# Designing a minibinder against a CoA-binding domain from Pichia

A binder for this site must solve two chemical problems at once: it has to cover exposed nonpolar side chains, and it has to accommodate the lysines and polar loops beside them, which are costly to strip of water. The target is a CoA-binding domain-containing protein from Pichia, and the binder is a 90-residue miniprotein. Every structure and binding outcome here comes from computation, not experiment.

Target sequence: MFFAPGRKYAVLGASTNRGKFGNKILRWYINHKLPVKPINPSAEEVEGVKAYPTLNKYIEDLSISDEPIGVSVVTPPQVSFEMFKEVLEKRNADKIASIWFQPGSFDSKVVKYVIEKLGVSKDSVISNNDCILVSGEGKLRDEI

Starting binder sequence: QSEEDIERLYRRFRRMLDRFNEHFEYLYRRDNERSDEEWDRAQDRLAKRLDQFLRKLRRLLEGDDAEFFFFGEEEDEDEDEDEEELRRRR

The binder presents two helices. Helix 1 runs past the target's Val134, Asn129 and Pro103. Helix 2 meets the target's Val74–Pro76 loop, Lys20, Lys24 and a nonpolar patch formed by Phe21, Cys131 and Leu133. All mutations are in the binder, and each mutant is made from the best design so far.

Mutant 1. Judged against the starting design, changing arginine 34 to lysine and leucine 50 to glutamate greatly diminishes predicted binding. No reliable complex emerges. Both positions lie in helix 2, where Arg34 has no steady target contact but Leu50 rests on the target's Phe21, Cys131 and Leu133. Burying a carboxylate against that patch is the likelier cause.

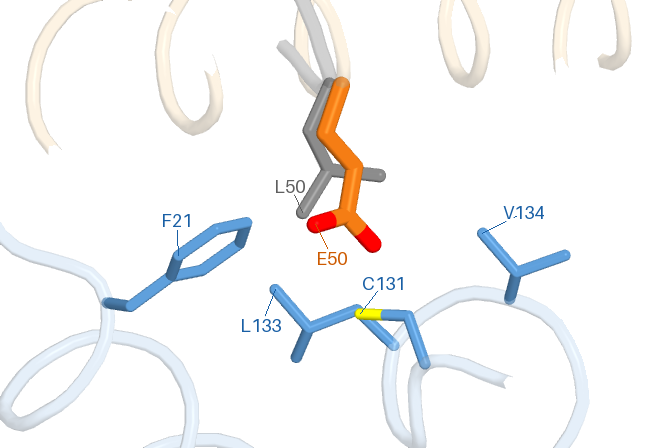
Leucine 50 to glutamate beside target Phe21, Cys131, Leu133 and Val134, with the old side chain gray, the new one orange and target residues blue. These views use one predicted model apiece and draw its polar contacts as dashes; the text counts only contacts that most of the models share.

Mutant 2. With phenylalanine 24 to lysine, glutamine 43 to arginine and aspartate 51 to glycine, predicted binding is much worse. The binder finds no dependable position. Three interactions are at stake: Phe24 packing on the target's Pro103 and Gly104, the Gln43 hydrogen bond to the Pro103 backbone, and the Asp51 salt bridge to target Lys24. Their contributions cannot be separated.

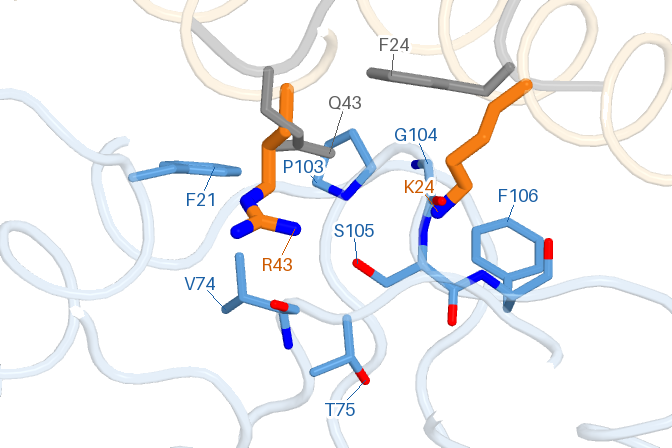
Glutamine 43 to arginine and phenylalanine 24 to lysine, overlaid on the earlier design's pose, near target Phe21, Val74, Pro103 and Gly104.

Mutant 3. Aspartate 31 to glycine with aspartate 65 to threonine holds the predicted advantage over the starting design. Neither loop position steadily touches the target before or after, so contacts do not explain the gain. Both mutations are carried forward.

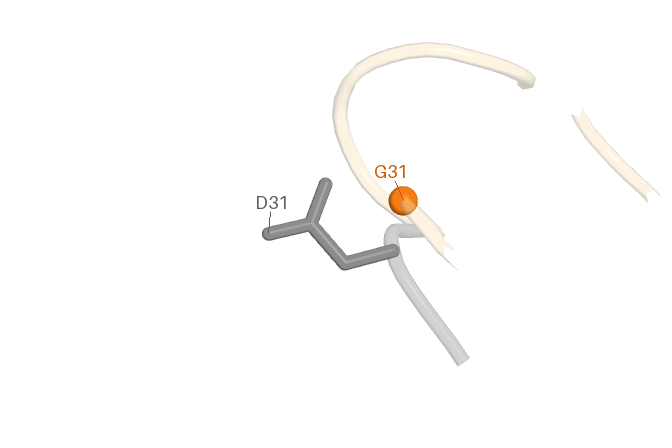
Aspartate 31 to glycine, with no target residue close enough to draw.

Mutant 4. Against the best design so far, asparagine 21 to aspartate with aspartate 44 to alanine sharply reduces predicted binding. In helix 1, Asn21 packs against and hydrogen-bonds to the target's Asn129, which Asp21 only grazes. In helix 2, Ala44 gives up the salt bridge to target Lys20. Either loss could matter.

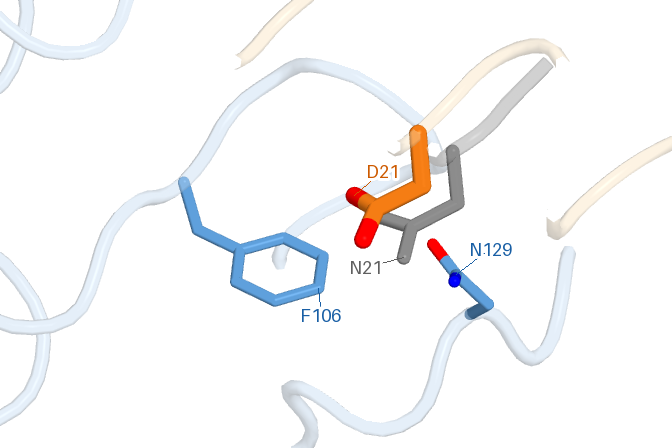
Asparagine 21 to aspartate near target Phe106 and Asn129.

Mutant 5. Under aspartate 44 to glycine and leucine 46 to phenylalanine, modelled binding is far worse. Phe46 keeps the leucine's contact with target Phe21 and adds Pro103, but binder Gln43 loses its bond to the Pro103 backbone. Gly44 abandons target Lys20 and may also loosen the helix. The added packing evidently does not compensate.

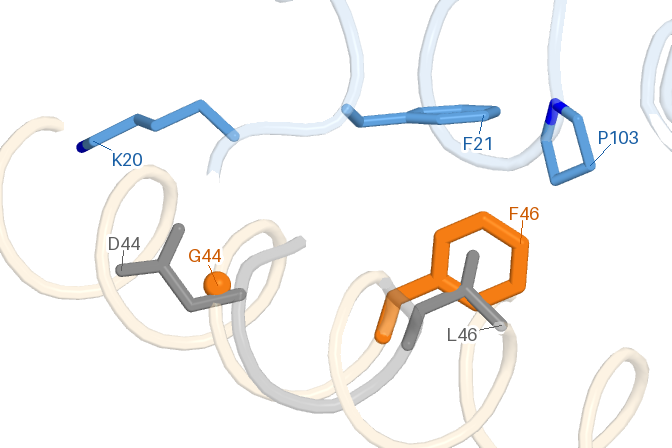
Leucine 46 to phenylalanine and aspartate 44 to glycine near target Lys20, Phe21 and Pro103.

Mutant 6. For tyrosine 10 to tryptophan with leucine 46 to valine, the prediction strongly favors the best design so far. Trp10 in helix 1 packs on the target's Val134, which the tyrosine only brushes in that design, but the shorter Val46 no longer reaches target Phe21. Helix 1 also rearranges its contacts, with Asp18 replacing Asn21 as hydrogen-bond partner to target Asn129. The gap left at position 46 is a plausible cause.

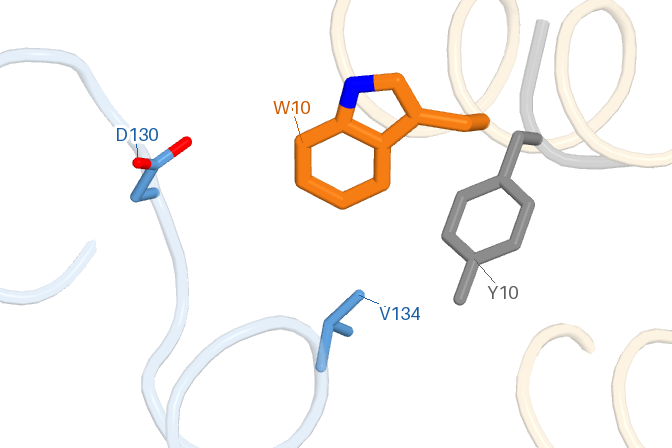
Tyrosine 10 to tryptophan near target Asp130 and Val134.

Mutant 7. Changing aspartate 40 to serine and leucine 46 to asparagine greatly diminishes predicted binding. No convincing pose remains. Asp40 in helix 2 supplies another salt bridge to target Lys20, which serine cannot form, while asparagine puts a polar amide where leucine covers target Phe21. Both changes plausibly hurt.

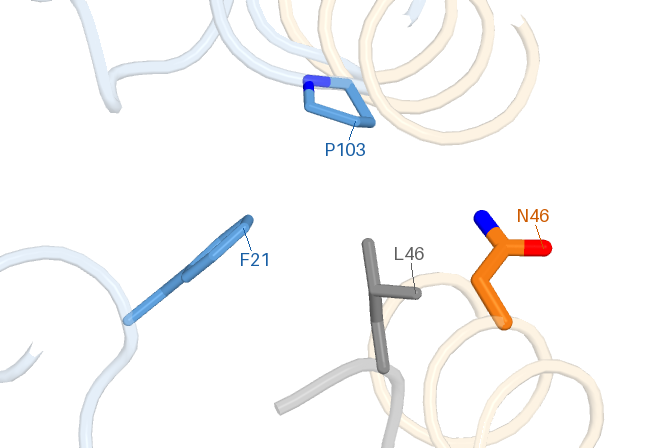
Leucine 46 to asparagine, overlaid on the earlier design's pose, near target Phe21 and Pro103.

Mutant 8. With arginine 14 to lysine, glutamine 43 to leucine and aspartate 44 to glutamate, expected binding is much worse. The complex is no longer modelled reliably. Lys14 and Glu44 retain the charges that pair with the target's Asp130 and Lys20, respectively, but alter their reach. Leu43 has no side-chain donor for the backbone of target Pro103. Any of the three could be responsible.

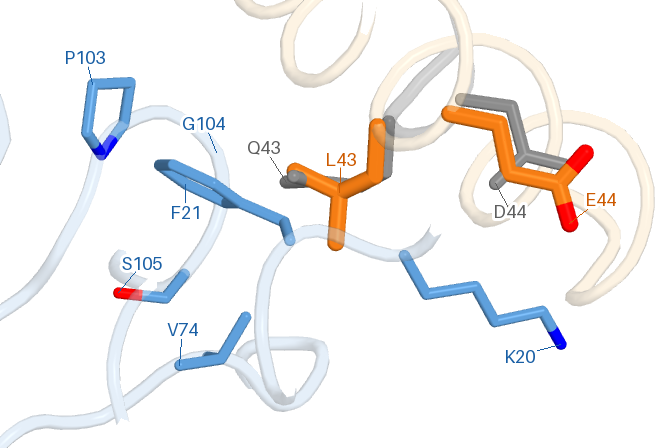
Glutamine 43 to leucine and aspartate 44 to glutamate near target Lys20, Phe21, Val74 and Pro103.

Mutant 9. Phenylalanine 13 to histidine with leucine 54 to tyrosine falls far behind the best design so far in predicted binding. Its placement is uncertain. Phe13 in helix 1 covers target Val134, and Leu54 in helix 2 just touches Leu133. Both replacements bring polar groups to this nonpolar surface, probably a poor match.

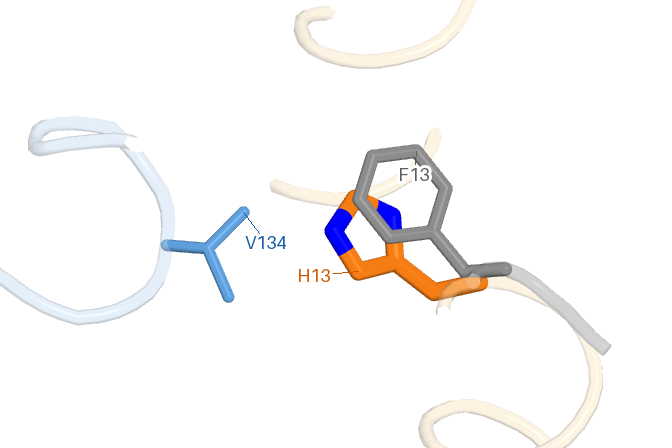
Phenylalanine 13 to histidine beside target Val134.

Mutant 10. Changing phenylalanine 13 to tyrosine and tryptophan 39 to aspartate sharply lowers predicted binding. No trustworthy pose is found. Trp39 in helix 2 lies across the target's Val74, Thr75, Pro76 and Gly104 and hydrogen-bonds to the Gly104 backbone. A small carboxylate is unlikely to replace that ring, although the new hydroxyl near target Val134 may also contribute.

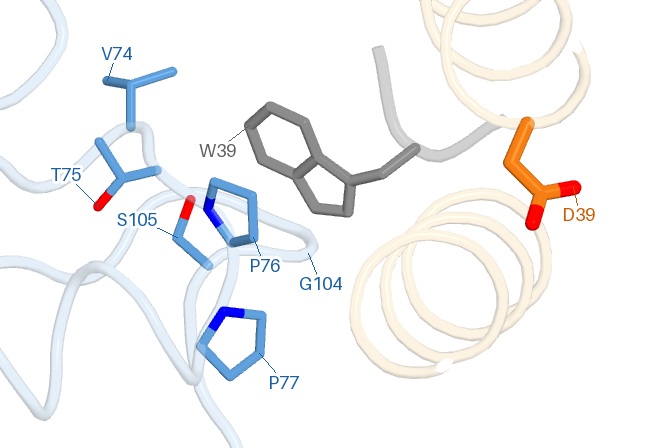
Tryptophan 39 to aspartate, overlaid on the earlier design's pose, near target Val74, Thr75, Pro76 and Gly104.

Mutant 11. Under leucine 46 to isoleucine and alanine 47 to isoleucine, predicted binding is far worse. The binder has no well-defined position. Leu46 meets target Phe21, and Ala47 sits against target Lys24. Both stay nonpolar, so shape is the likely problem: isoleucine branches next to the backbone and may crowd a close fit.

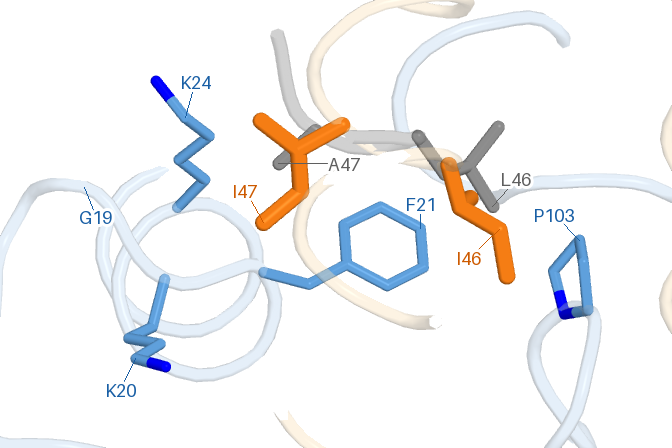
Alanine 47 and leucine 46 to isoleucine near target Lys20, Phe21, Lys24 and Pro103.

Mutant 12. Leucine 17 to methionine with asparagine 21 to arginine gains the predicted advantage over the best design so far. Met17 in helix 1 keeps the packing on target Pro103, Arg21 trades a hydrogen bond to target Asn129 for a glancing touch, and binder Leu50 loses target Leu133. These contacts do not account for the improvement, but they suggest that the asparagine's bond is dispensable. Both mutations are kept.

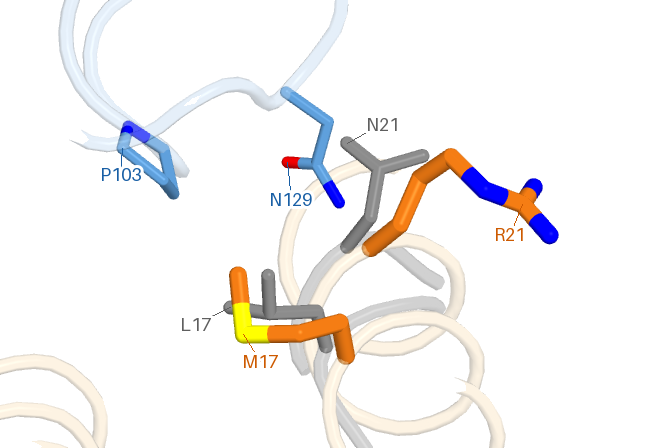
Leucine 17 to methionine and asparagine 21 to arginine near target Pro103 and Asn129.

Mutant 13. Changing aspartate 44 to valine and leucine 50 to tyrosine greatly diminishes modelled binding. Val44 forfeits the salt bridge to target Lys20. Tyr50 leaves the target's Phe21 and Cys131 for Lys24 and Leu133, bonding to the Leu133 backbone. Binder Trp39 and Gln43 both lose their hydrogen bonds to the target backbone, which suggests that helix 2 is displaced.

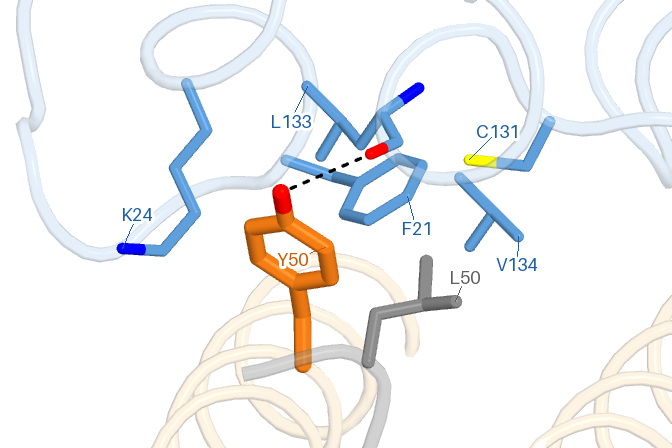
Leucine 50 to tyrosine among target Phe21, Lys24, Cys131 and Leu133.

Mutant 14. With phenylalanine 24 to methionine, aspartate 44 to glutamate and leucine 50 to tyrosine, predicted binding is much worse. No reliable complex forms in the model. The mutations remove a ring from target Gly104, lengthen the acid facing Lys20 and add bulk at Phe21 and Cys131. Glu44 and Tyr50 have each appeared in a poor mutant before, but neither is tested alone.

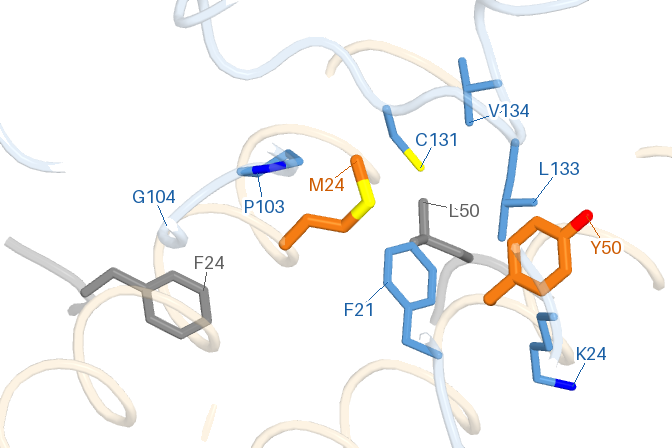
Leucine 50 to tyrosine and phenylalanine 24 to methionine near target Phe21, Gly104, Cys131 and Leu133.

Mutant 15. For leucine 46 to methionine with aspartate 51 to valine, the predicted advantage goes to the mutant. Met46 touches both Phe21 and Pro103 of the target, perhaps helped by its flexible, unbranched chain. Phe46 reached the same pair in mutant 5, though without Asp44. Val51 loses the salt bridge to target Lys24 but still packs on it. Binder Gln43 switches its bond from the target's Pro103 backbone to that of Val74, and binder Phe71, in a loop, gains target Lys24 and Arg27. The pair is carried forward and shares the credit.

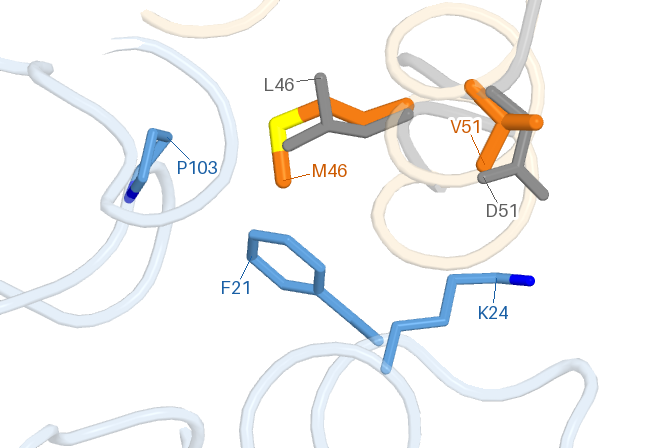
Leucine 46 to methionine and aspartate 51 to valine near target Phe21, Lys24 and Pro103.

Mutant 16. Changing arginine 55 to glutamate and leucine 61 to arginine confers essentially no change in predicted binding. Neither helix 2 position steadily contacts the target before or after. Binder Phe71 loses its target contacts at no evident cost, so they are probably minor. The mutations are not kept.

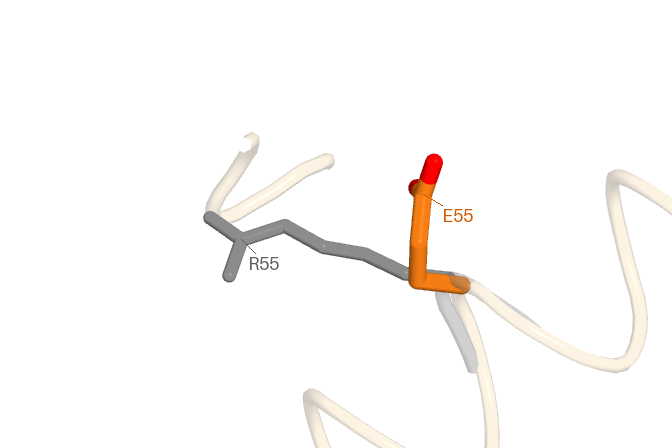
Arginine 55 to glutamate, with no target residue close enough to draw.

Mutant 17. Under aspartate 18 to tyrosine and aspartate 40 to isoleucine, expected binding is far worse. The pose becomes uncertain. Asp18 in helix 1 has no steady target contact, and Asp40 now only grazes target Lys20, so direct contacts explain little. Removing two negative charges may weaken attraction to the target's lysines.

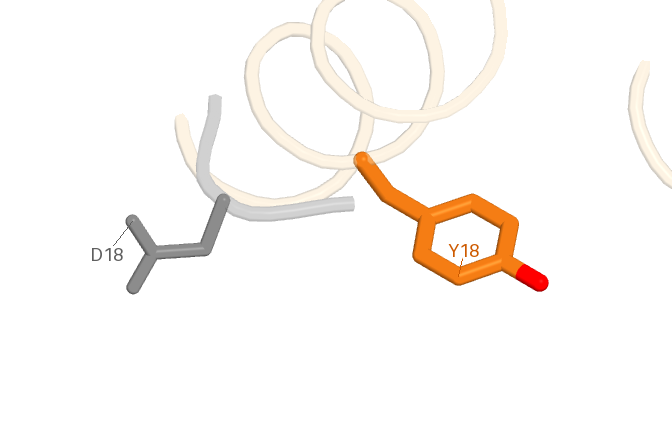
Aspartate 18 to tyrosine, overlaid on the earlier design's pose, with no target residue close enough to draw.

Mutant 18. Tyrosine 10 to tryptophan, leucine 27 to isoleucine and leucine 50 to isoleucine together take the predicted advantage over the best design so far. Trp10 again packs on target Val134, and Ile50 adds target Leu133 to Phe21 and Cys131. Position 27 in helix 1 stays out of contact. Fuller nonpolar coverage may explain the gain, and the presence of Trp10 here points toward Val46 as the liability in mutant 6. All three are kept.

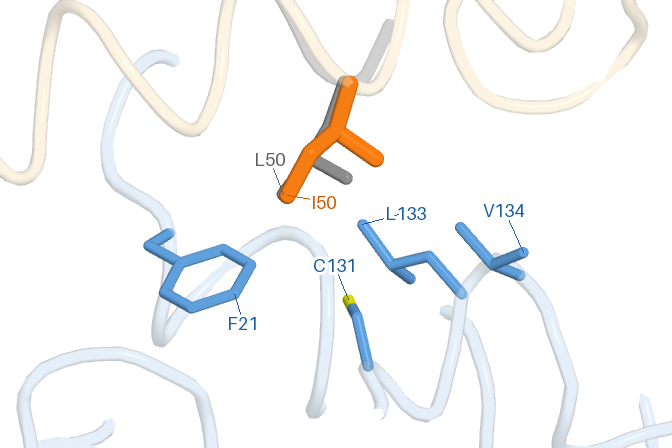
Leucine 50 to isoleucine among target Phe21, Cys131, Leu133 and Val134.

Mutant 19. Changing alanine 47 to threonine and glutamate 75 to aspartate leaves predicted binding about the same. Thr47 keeps target Phe21 and adds Lys24, while Asp75, in a loop, loses the salt bridge to that lysine. The effects may be small or may cancel. Neither mutation is kept.

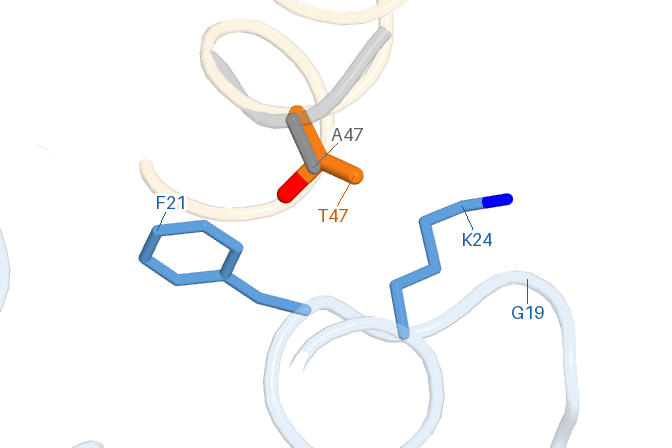
Alanine 47 to threonine near target Gly19, Phe21 and Lys24.

The best design overall is mutant 18, which also carries the mutations of mutants 3, 12 and 15. It is predicted to bind far better than the starting design, with a confidently modelled interface.

Final binder sequence: QSEEDIERLWRRFRRMMDRFREHFEYIYRRGNERSDEEWDRAQDRMAKRIVQFLRKLRRLLEGDTAEFFFFGEEEDEDEDEDEEELRRRR

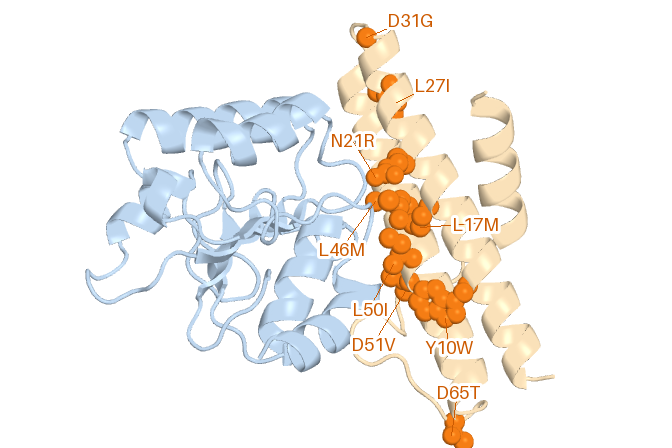
The final complex, with the target pale blue, the binder pale orange and side chains that differ from the start as orange spheres.

Because the mutations come in groups, the preferences of single positions remain inferences. The predictions favor closely fitted nonpolar side chains at the center: binder Met46 on the target's Phe21 and Pro103, Ile50 on Phe21, Cys131 and Leu133, and a small residue at 47. Binder Trp10, Phe13 and Leu54 cover target Val134, and Met17 meets target Pro103. The aromatic rings of binder Phe24, Tyr28 and Trp39 lie over the target's Pro76 and Gly104 loops.

The favored polar contacts are binder Gln43 and Trp39 bonding to the target backbone, and Asp40 and Asp44 pairing with target Lys20. Every mutant that replaces one of these residues is predicted to bind far worse, whereas the Asp51 salt bridge and the Asn21 hydrogen bond appear expendable. The predictions argue against glutamate or tyrosine at binder position 50, against valine, isoleucine or asparagine at 46, and against more polar rings at 13.